# Mutating a nanobody against a DUF4174 domain-containing protein

The target is a DUF4174 domain-containing protein from Rhodobacterales.

Target sequence: MTRILAFVLSALIPLSAMAQDTGATDAAPPLIQPATDMTLSGFLWLNRPVVVFADTPNDPRYIDQIAMLRAEAARLTERDVLVLTDTDPGARSPVRQKLRPRGFQIVLIDKDGTVALRRPSPQSVREITRSIDKTPLRQREVEERRAAPSE

Starting nanobody, numbered sequentially along the chain: EVQLVESGGGLVKPGGSLRLSCAASGFTLSTYLSAWFRQAPGKEREFVSAISPVGNTGYADSVKGRFTISRDNAKNSLYLQMNSLRAEDTAVYYCAAVKDVVGSAKDPENYDYWGQGTLVTVSS

Computed backbone of the complex, before any changes:
Amino acid sequence: MTRILAFVLSALIPLSAMAQDTGATDAAPPLIQPATDMTLSGFLWLNRPVVVFADTPNDPRYIDQIAMLRAEAARLTERDVLVLTDTDPGARSPVRQKLRPRGFQIVLIDKDGTVALRRPSPQSVREITRSIDKTPLRQREVEERRAAPSE
Amino acid sequence: EVQLVESGGGLVKPGGSLRLSCAASGFTLSTYLSAWFRQAPGKEREFVSAISPVGNTGYADSVKGRFTISRDNAKNSLYLQMNSLRAEDTAVYYCAAVKDVVGSAKDPENYDYWGQGTLVTVSS
Repeated sequence: MTRILAFVLSALIPLSAMAQDTGATDAAPPLIQPATDMTLSGFLWLNRPVVVFADTPNDPRYIDQIAMLRAEAARLTERDVLVLTDTDPGARSPVRQKLRPRGFQIVLIDKDGTVALRRPSPQSVREITRSIDKTPLRQREVEERRAAPSE
Repeated sequence: EVQLVESGGGLVKPGGSLRLSCAASGFTLSTYLSAWFRQAPGKEREFVSAISPVGNTGYADSVKGRFTISRDNAKNSLYLQMNSLRAEDTAVYYCAAVKDVVGSAKDPENYDYWGQGTLVTVSS
């Protein structure tokens, strides 16, 4: 794959990284991190943001969603997914200002900025990966990986 | 005042090369999503290439491998190196920018600032 990008070398250490399971995985940035002041344009052609909104961190839908994402992290990482969380409407994060959620919402954004999925209820990793895998962009990524020269 | 000014267009033979420039003033280009679009006579503007604030690039399928977008932050300028030019590349080329985008980066309606364009003609 052309851009495993060191990608994985670019560690973003959000403030909440210390509170999660390891804040930073051994070889890659944390899958799940707070949205903070990040903008969606910064992820173009690098990652597929999965943005999870709630009005508080205690929303049961938020808790369930985060648990689902953690349980199958490798499938998300394979598709260059990064999970951005925003549970504080008062902070007026750039992603919240752009996406304008009400209550709980999960939004999947493809690498070209297109909103691929937007739902008011938790989505399984299978549902998320199916949404990614149907896109022409993901199909081209997989095709390019297969076309890699062989000796 | 915010301005984008393109230059470098001209007449070139098929197979030739051109380099377009876009000078930005009134804002810091490197904090924006910056793009090239083009419009051939009688057609809608179409996406050519873009560079994100962190330096990642995207290209239209029709130009991949032939065109290279780049940004010089010290000069606050965007460039498009066009190689192996074809008659189909004849168009007015526009520089565009937006602070943050939701929706496709290939959609010209998602960009806030536009230059006036520079004409590229590819003909034998």

All structures and binding effects here come from computation, not measurement.

## 1. G103Y

Does the G103Y variant bind more tightly than the starting design, our first baseline?

Prediction: No, less tightly.

G103, in the binder's CDR3 loop, makes a backbone-to-backbone hydrogen bond with target G113. Tyrosine gives that up, instead bonding to the backbone of target K98 and resting against target V115. Binder D100 and V101 also each lose a hydrogen bond to target S41. The ring seems to find its new contacts at the expense of the loop's existing fit, so glycine stays.

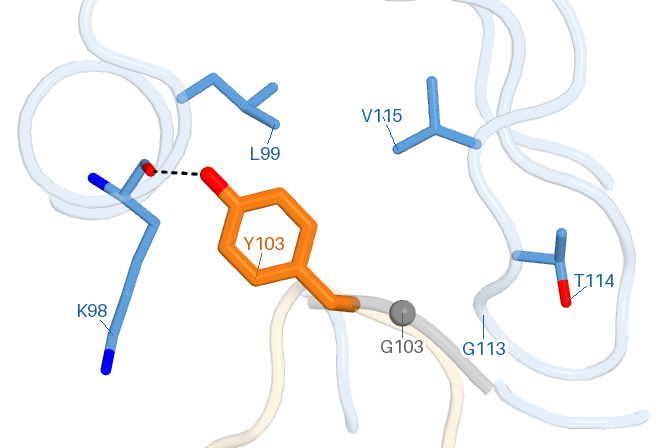
G103Y, with the old residue in gray, the new side chain in orange, and target K98, L99, G113, T114 and V115 in blue. Each close-up shows one of several predicted models, with close polar atoms joined by dashes; the description keeps to bonds found in a majority of the models.

## 2. L33M/G103T

What does L33M/G103T do to affinity for the target?

Prediction: It reduces it sharply.

In the baseline, L33 of CDR1 lies against target L44 and W45, while binder G103 bonds to target G113. The variant cannot be placed reliably on the target, so its contacts are unknown. Methionine reshapes a hydrophobic contact and threonine restricts a flexible backbone, and either could be responsible. Neither is kept.

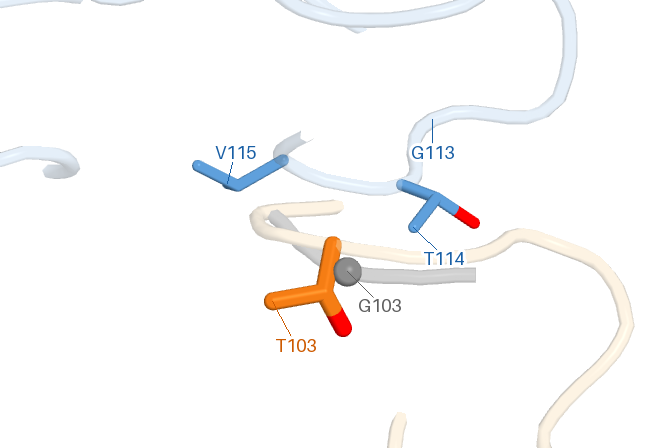
G103T near target G113, T114 and V115, with the variant laid onto the baseline's pose.

## 3. N56Y

How does N56Y affect the binder's recognition of the target?

Prediction: Recognition suffers.

N56, in CDR2, hydrogen-bonds to the backbone of target L44 and leans on target W45. Tyrosine loses both interactions and meets target L46 instead. A short amide is well suited to pairing with exposed backbone, and the new packing apparently cannot replace that. Asparagine stays.

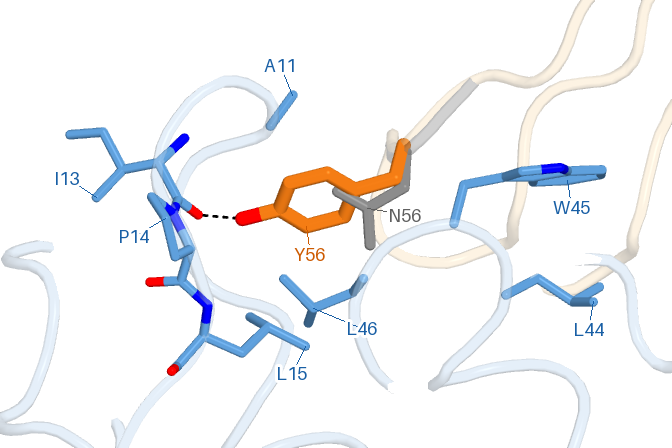
N56Y with target residues including L44, W45 and L46, the old binder laid onto the new pose.

## 4. G103S

Would G103S compromise the binder's hold on the target?

Prediction: Yes, it likely would.

Serine only grazes target D112, G113 and T114, and the backbone hydrogen bond to G113 disappears, as it does with tyrosine. Since a small side chain and a large one both break this bond, CDR3 probably relies on the close approach or backbone angles that glycine allows. The baseline is unchanged.

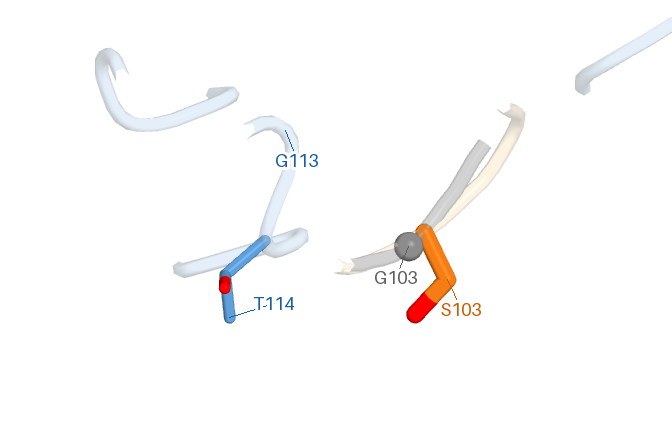
G103S beside target G113 and T114.

## 5. G58V

How does the G58V variant bind compared with the baseline?

Prediction: It binds about as well.

G58, in CDR2, scarcely reaches target W45, whereas valine packs against it. Elsewhere, binder D100 trades packing on target K98 for L40, and binder A105 loses its contact with target L44 and its backbone bond to target D112. The gains and losses may simply cancel. Valine is not adopted.

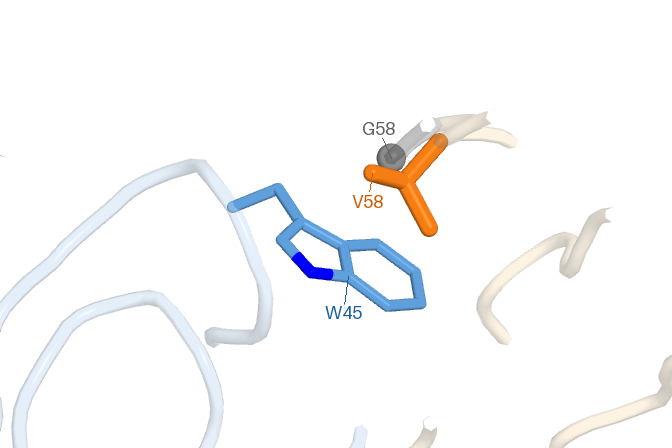
G58V next to target W45.

## 6. K106R

Does the K106R variant bind more tightly than the baseline?

Prediction: No, about as tightly.

K106, in CDR3, has no consistent partner on the target. Arginine reaches target D112 and forms a salt bridge, and another appears between binder framework K64 and target E144. Exposed charge pairs often earn little because water already solvates both partners well, which may be the case here. The mutation is set aside.

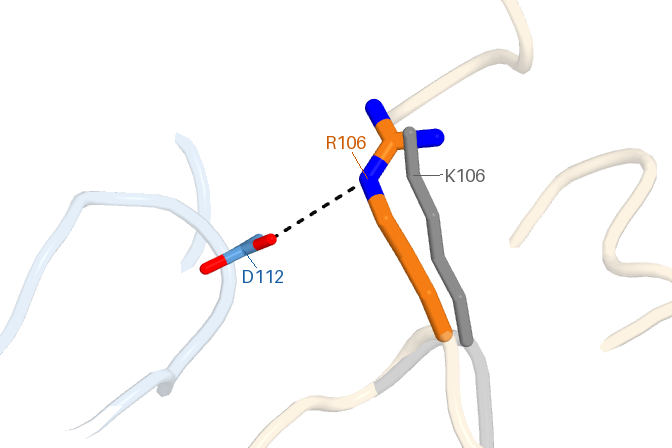
K106R beside target D112.

## 7. G58N

What does G58N do to affinity?

Prediction: It raises it.

Asparagine turns glycine's faint touch on target W45 into real packing. Binder N56 gains a contact with target L46, and binder D100 again shifts its packing from target K98 to L40. Valine also reaches W45, so that contact alone cannot explain the gain. The difference may be that asparagine fits without costing binder A105 its contacts. G58N joins the baseline.

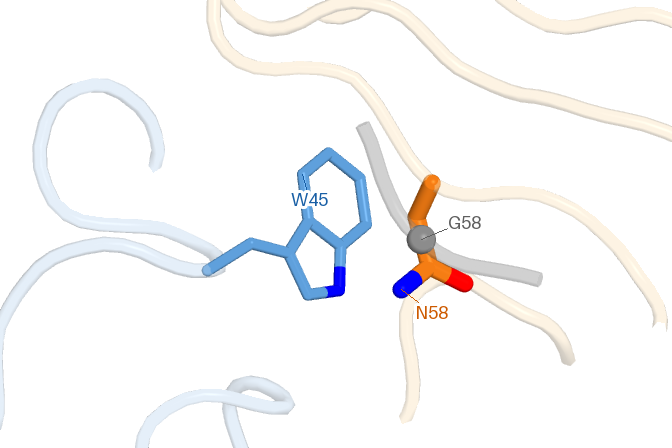
G58N next to target W45.

## 8. L33P

What effect does L33P have on recognition of the target?

Prediction: Recognition suffers badly.

Leucine at this CDR1 position spans target L44 and W45. Proline contacts target S41 and L44 but no longer W45. Although binder V101 picks up target L44, binder V54, N56 and D100 lose their packing against target G42, L46 and L40, respectively. Proline's short, rigid ring probably both uncovers the tryptophan and disturbs neighboring loops. Leucine stays.

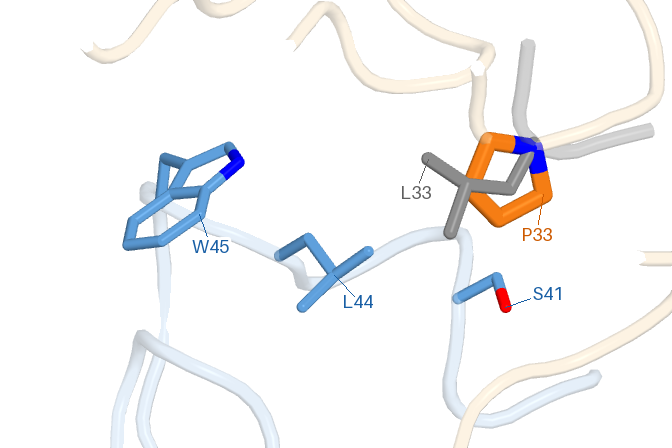
L33P with target S41, L44 and W45.

## 9. T57V

Is T57V likely to compromise the binder's hold?

Prediction: Unlikely; the hold probably stays the same.

This CDR2 mutation swaps a hydroxyl for a methyl while preserving the side chain's shape. Both residues merely brush target W45, so the added hydrophobic surface seems to have little to work with. The baseline keeps threonine.

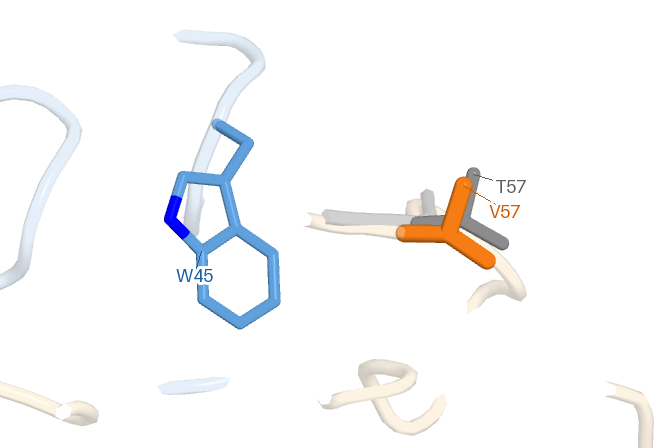
T57V near target W45.

## 10. L33F/S104W

How does binding by L33F/S104W compare with the baseline?

Prediction: It is much weaker.

Two large aromatics arrive together. One replaces binder L33, which sits against target L44 and W45, and the other replaces CDR3's S104, which skims target D112 and T114. No dependable bound arrangement emerges. Crowding is plausible, but this variant cannot tell us which ring causes trouble. Both are dropped.

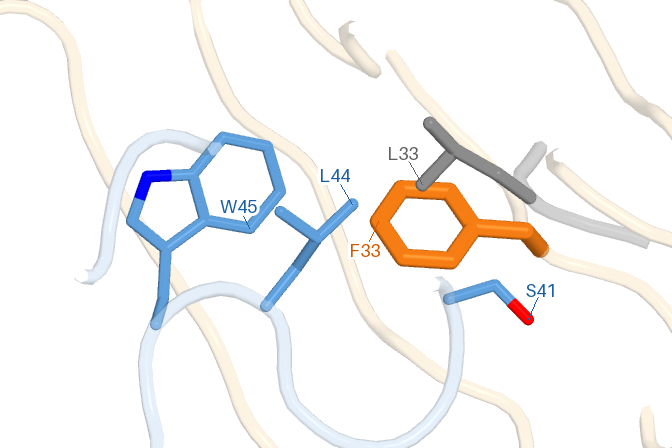
L33F with target S41, L44 and W45.

## 11. V102Y/A105F

Does V102Y/A105F bind the target more tightly than the baseline does?

Prediction: No, far less tightly.

Both mutations enlarge CDR3 side chains. Y102 retains valine's contacts with target K98 and L99 and adds V115, while F105 keeps target W45 but exchanges L44 for D112. Binder D100 and V101 gain packing on target K98 and L44, respectively, and binder V54 loses target G42. These contacts do not explain so large a drop, and the two mutations cannot be separated. Neither is kept.

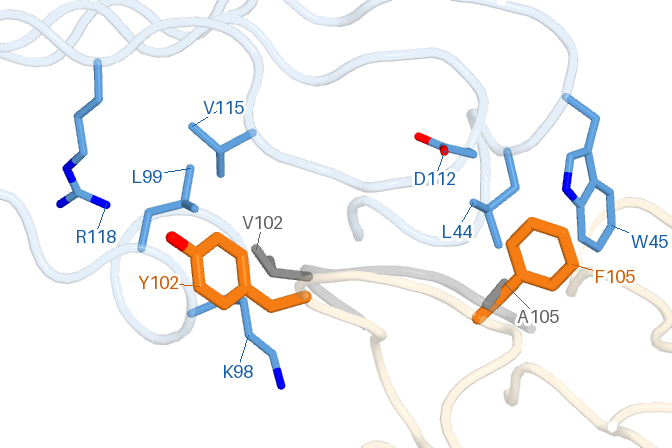
V102Y/A105F among target residues including L44, W45, K98, L99, D112 and V115.

## 12. S52M

What happens to affinity with S52M?

Prediction: It falls steeply.

In the current baseline, S52 of CDR2 lightly touches target S41 and W45. With methionine, the binder has no trustworthy placement to inspect. One reading is that serine occupies a space too tight for a long side chain: a light contact need not mean spare room. Serine stays.

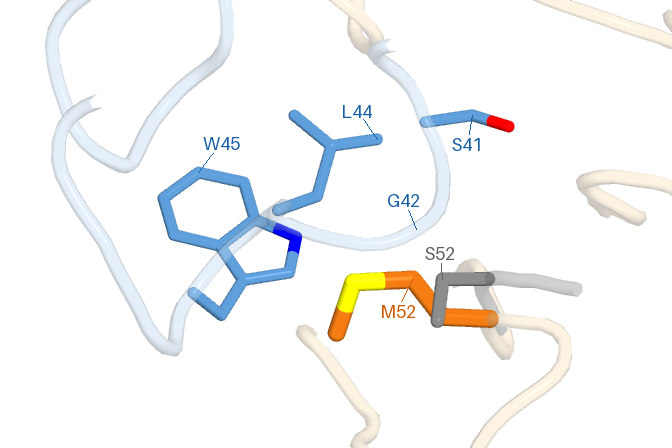
S52M with target S41, G42, L44 and W45.

## 13. S104N

How does S104N change recognition of the target?

Prediction: Recognition improves.

Serine at this CDR3 position makes only glancing contact with target D112 and T114. Asparagine reaches a little farther and settles against T114. A modest extension that remains polar appears to suit this polar target loop, even without a new hydrogen bond. S104N joins G58N in the baseline.

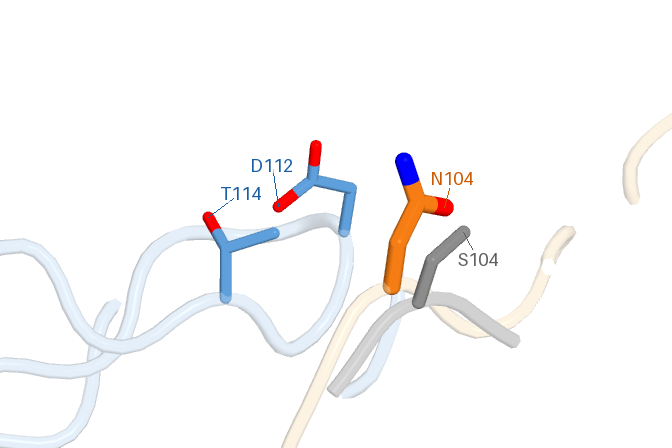
S104N beside target D112 and T114.

## 14. V101I

Would V101I compromise the hold on the target?

Prediction: Probably not; the hold stays about the same.

V101, in CDR3, makes a backbone hydrogen bond to target S41 and packs against target L44. Isoleucine, one carbon larger, replaces both interactions with packing on S41. The exchange seems roughly even, and valine remains.

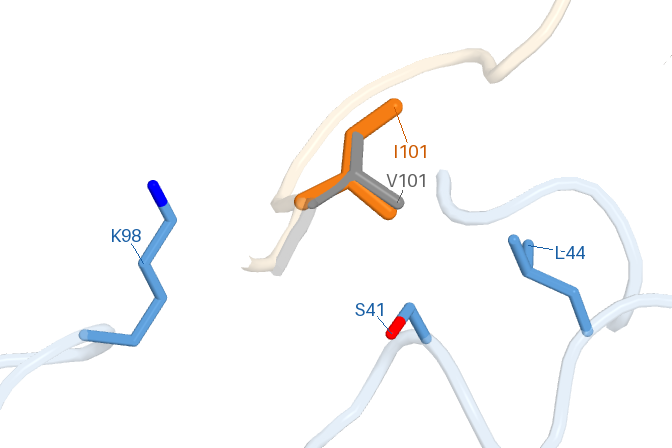
V101I with target S41, L44 and K98.

## 15. V102A/K106R

How does the V102A/K106R variant bind relative to the baseline?

Prediction: It binds more tightly.

Within CDR3, alanine at 102 keeps the contact with target K98 and gives up L99. Neither lysine nor arginine at 106 has a lasting target contact this time, so the contacts offer no clear reason for the gain. K106R alone is neutral in the starting design, which hints at V102A, but the background has changed and V102A is not tested alone. Both enter the baseline together.

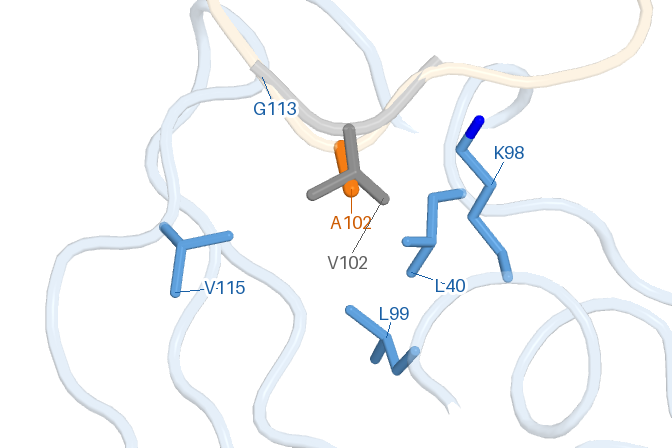
V102A with target L40, K98, L99, G113 and V115.

## 16. L33F

Does L33F on its own bind more tightly than the baseline?

Prediction: No, much less tightly.

Where leucine fits against target L44 and W45, phenylalanine leaves the binder without a convincing docked position. L33F is therefore damaging even without S104W. Both side chains are hydrophobic, so the problem is probably shape, with a broad, flat ring unable to fit where a branched chain does. Leucine stays.

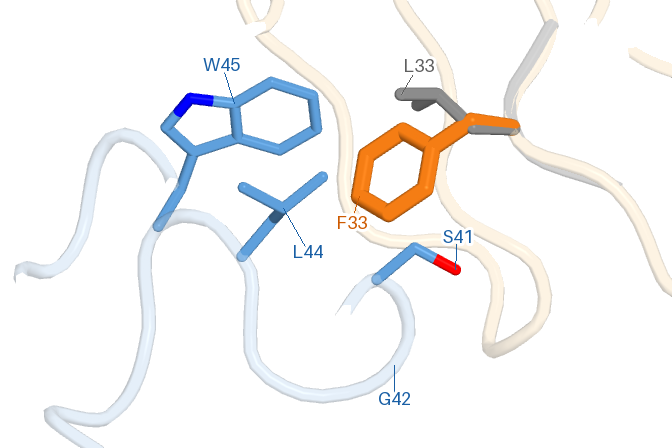
L33F near target S41, G42, L44 and W45, with the variant laid onto the baseline's pose.

## 17. L33T/A50P

What does L33T/A50P do to affinity?

Prediction: It greatly reduces it.

Threonine at binder position 33 loses target W45 and hardly reaches L44. Proline at 50, in CDR2, still contacts target W45 as alanine does. The binder shifts, however, and its D100 loses packing on target T39 and L40 along with the hydrogen bond to L40's backbone. Lost hydrophobic cover, a backbone strained by proline, or both could be responsible. Neither mutation is kept.

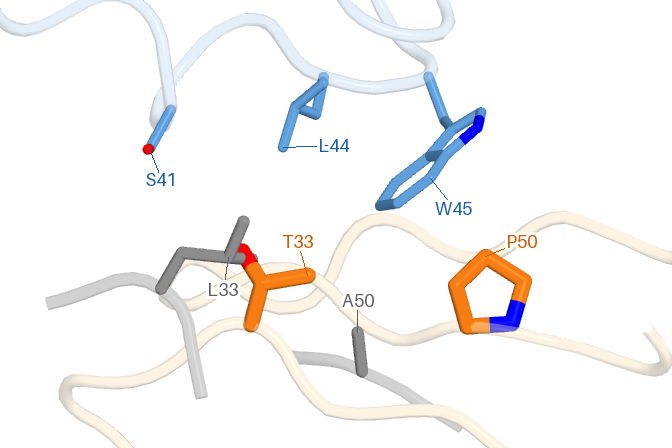
L33T/A50P with target S41, L44 and W45.

## 18. V54G/K99F

How does V54G/K99F affect recognition?

Prediction: Recognition looks essentially the same.

In CDR2, glycine at 54 surrenders most of valine's contact with target G42, which neighboring binder P53 takes up. In CDR3, K99 only brushes target T39 and S41, whereas phenylalanine packs against T39 and makes a backbone hydrogen bond to S41. The mutations may offset each other, or each may matter little. The baseline stands.

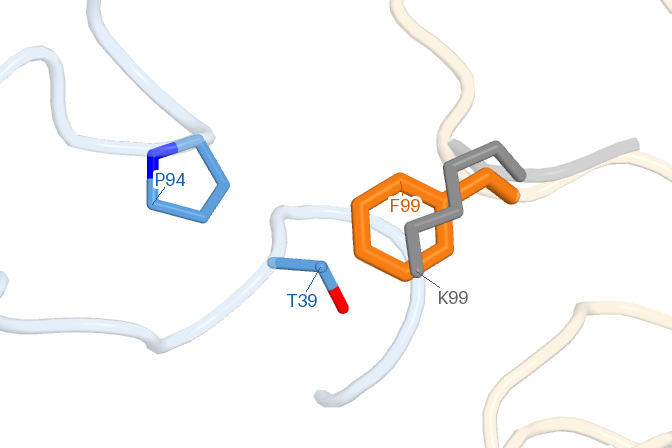
K99F beside target T39 and P94.

## The final design

The best design is G58N/V102A/S104N/K106R. It is predicted to bind far better than the starting nanobody, and its interface is modelled with confidence.

Final sequence: EVQLVESGGGLVKPGGSLRLSCAASGFTLSTYLSAWFRQAPGKEREFVSAISPVGNTNYADSVKGRFTISRDNAKNSLYLQMNSLRAEDTAVYYCAAVKDVAGNARDPENYDYWGQGTLVTVSS

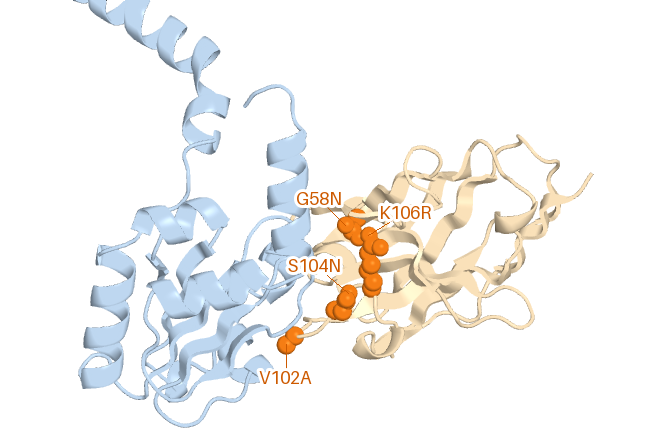
The final complex, with the target in pale blue, the binder in pale orange and the side chains that differ from the start as orange spheres.

## What this target wants from a binder

The predictions favor a close fit of small and medium side chains around target L44 and W45. Binder L33 and A105 contact both, A50, S52 and N58 gather around W45, and N56 hydrogen-bonds to the backbone of L44. Leucine is the preferred residue at 33, and asparagine at both 56 and 58.

In CDR3, they favor hydrogen bonds to the target's backbone. Binder D100 anchors against target T39, L40, S41 and K98, while binder G103 and A105 pair backbone to backbone with target G113 and D112. Position 103 appears to need glycine, and 104 benefits from a polar side chain long enough to reach target T114. Alanine at 102 and arginine at 106 are supported as a pair.

The predictions argue against replacing binder L33 or G103, putting a long side chain at 52 or a ring at 56, and adding aromatics at 102 and 105 together. Conservative swaps at 57 and 101 make little difference, and extra contacts or salt bridges are no guarantee of progress. What they favor is modest changes in size that preserve the packing around target W45 and the backbone bonds of CDR3.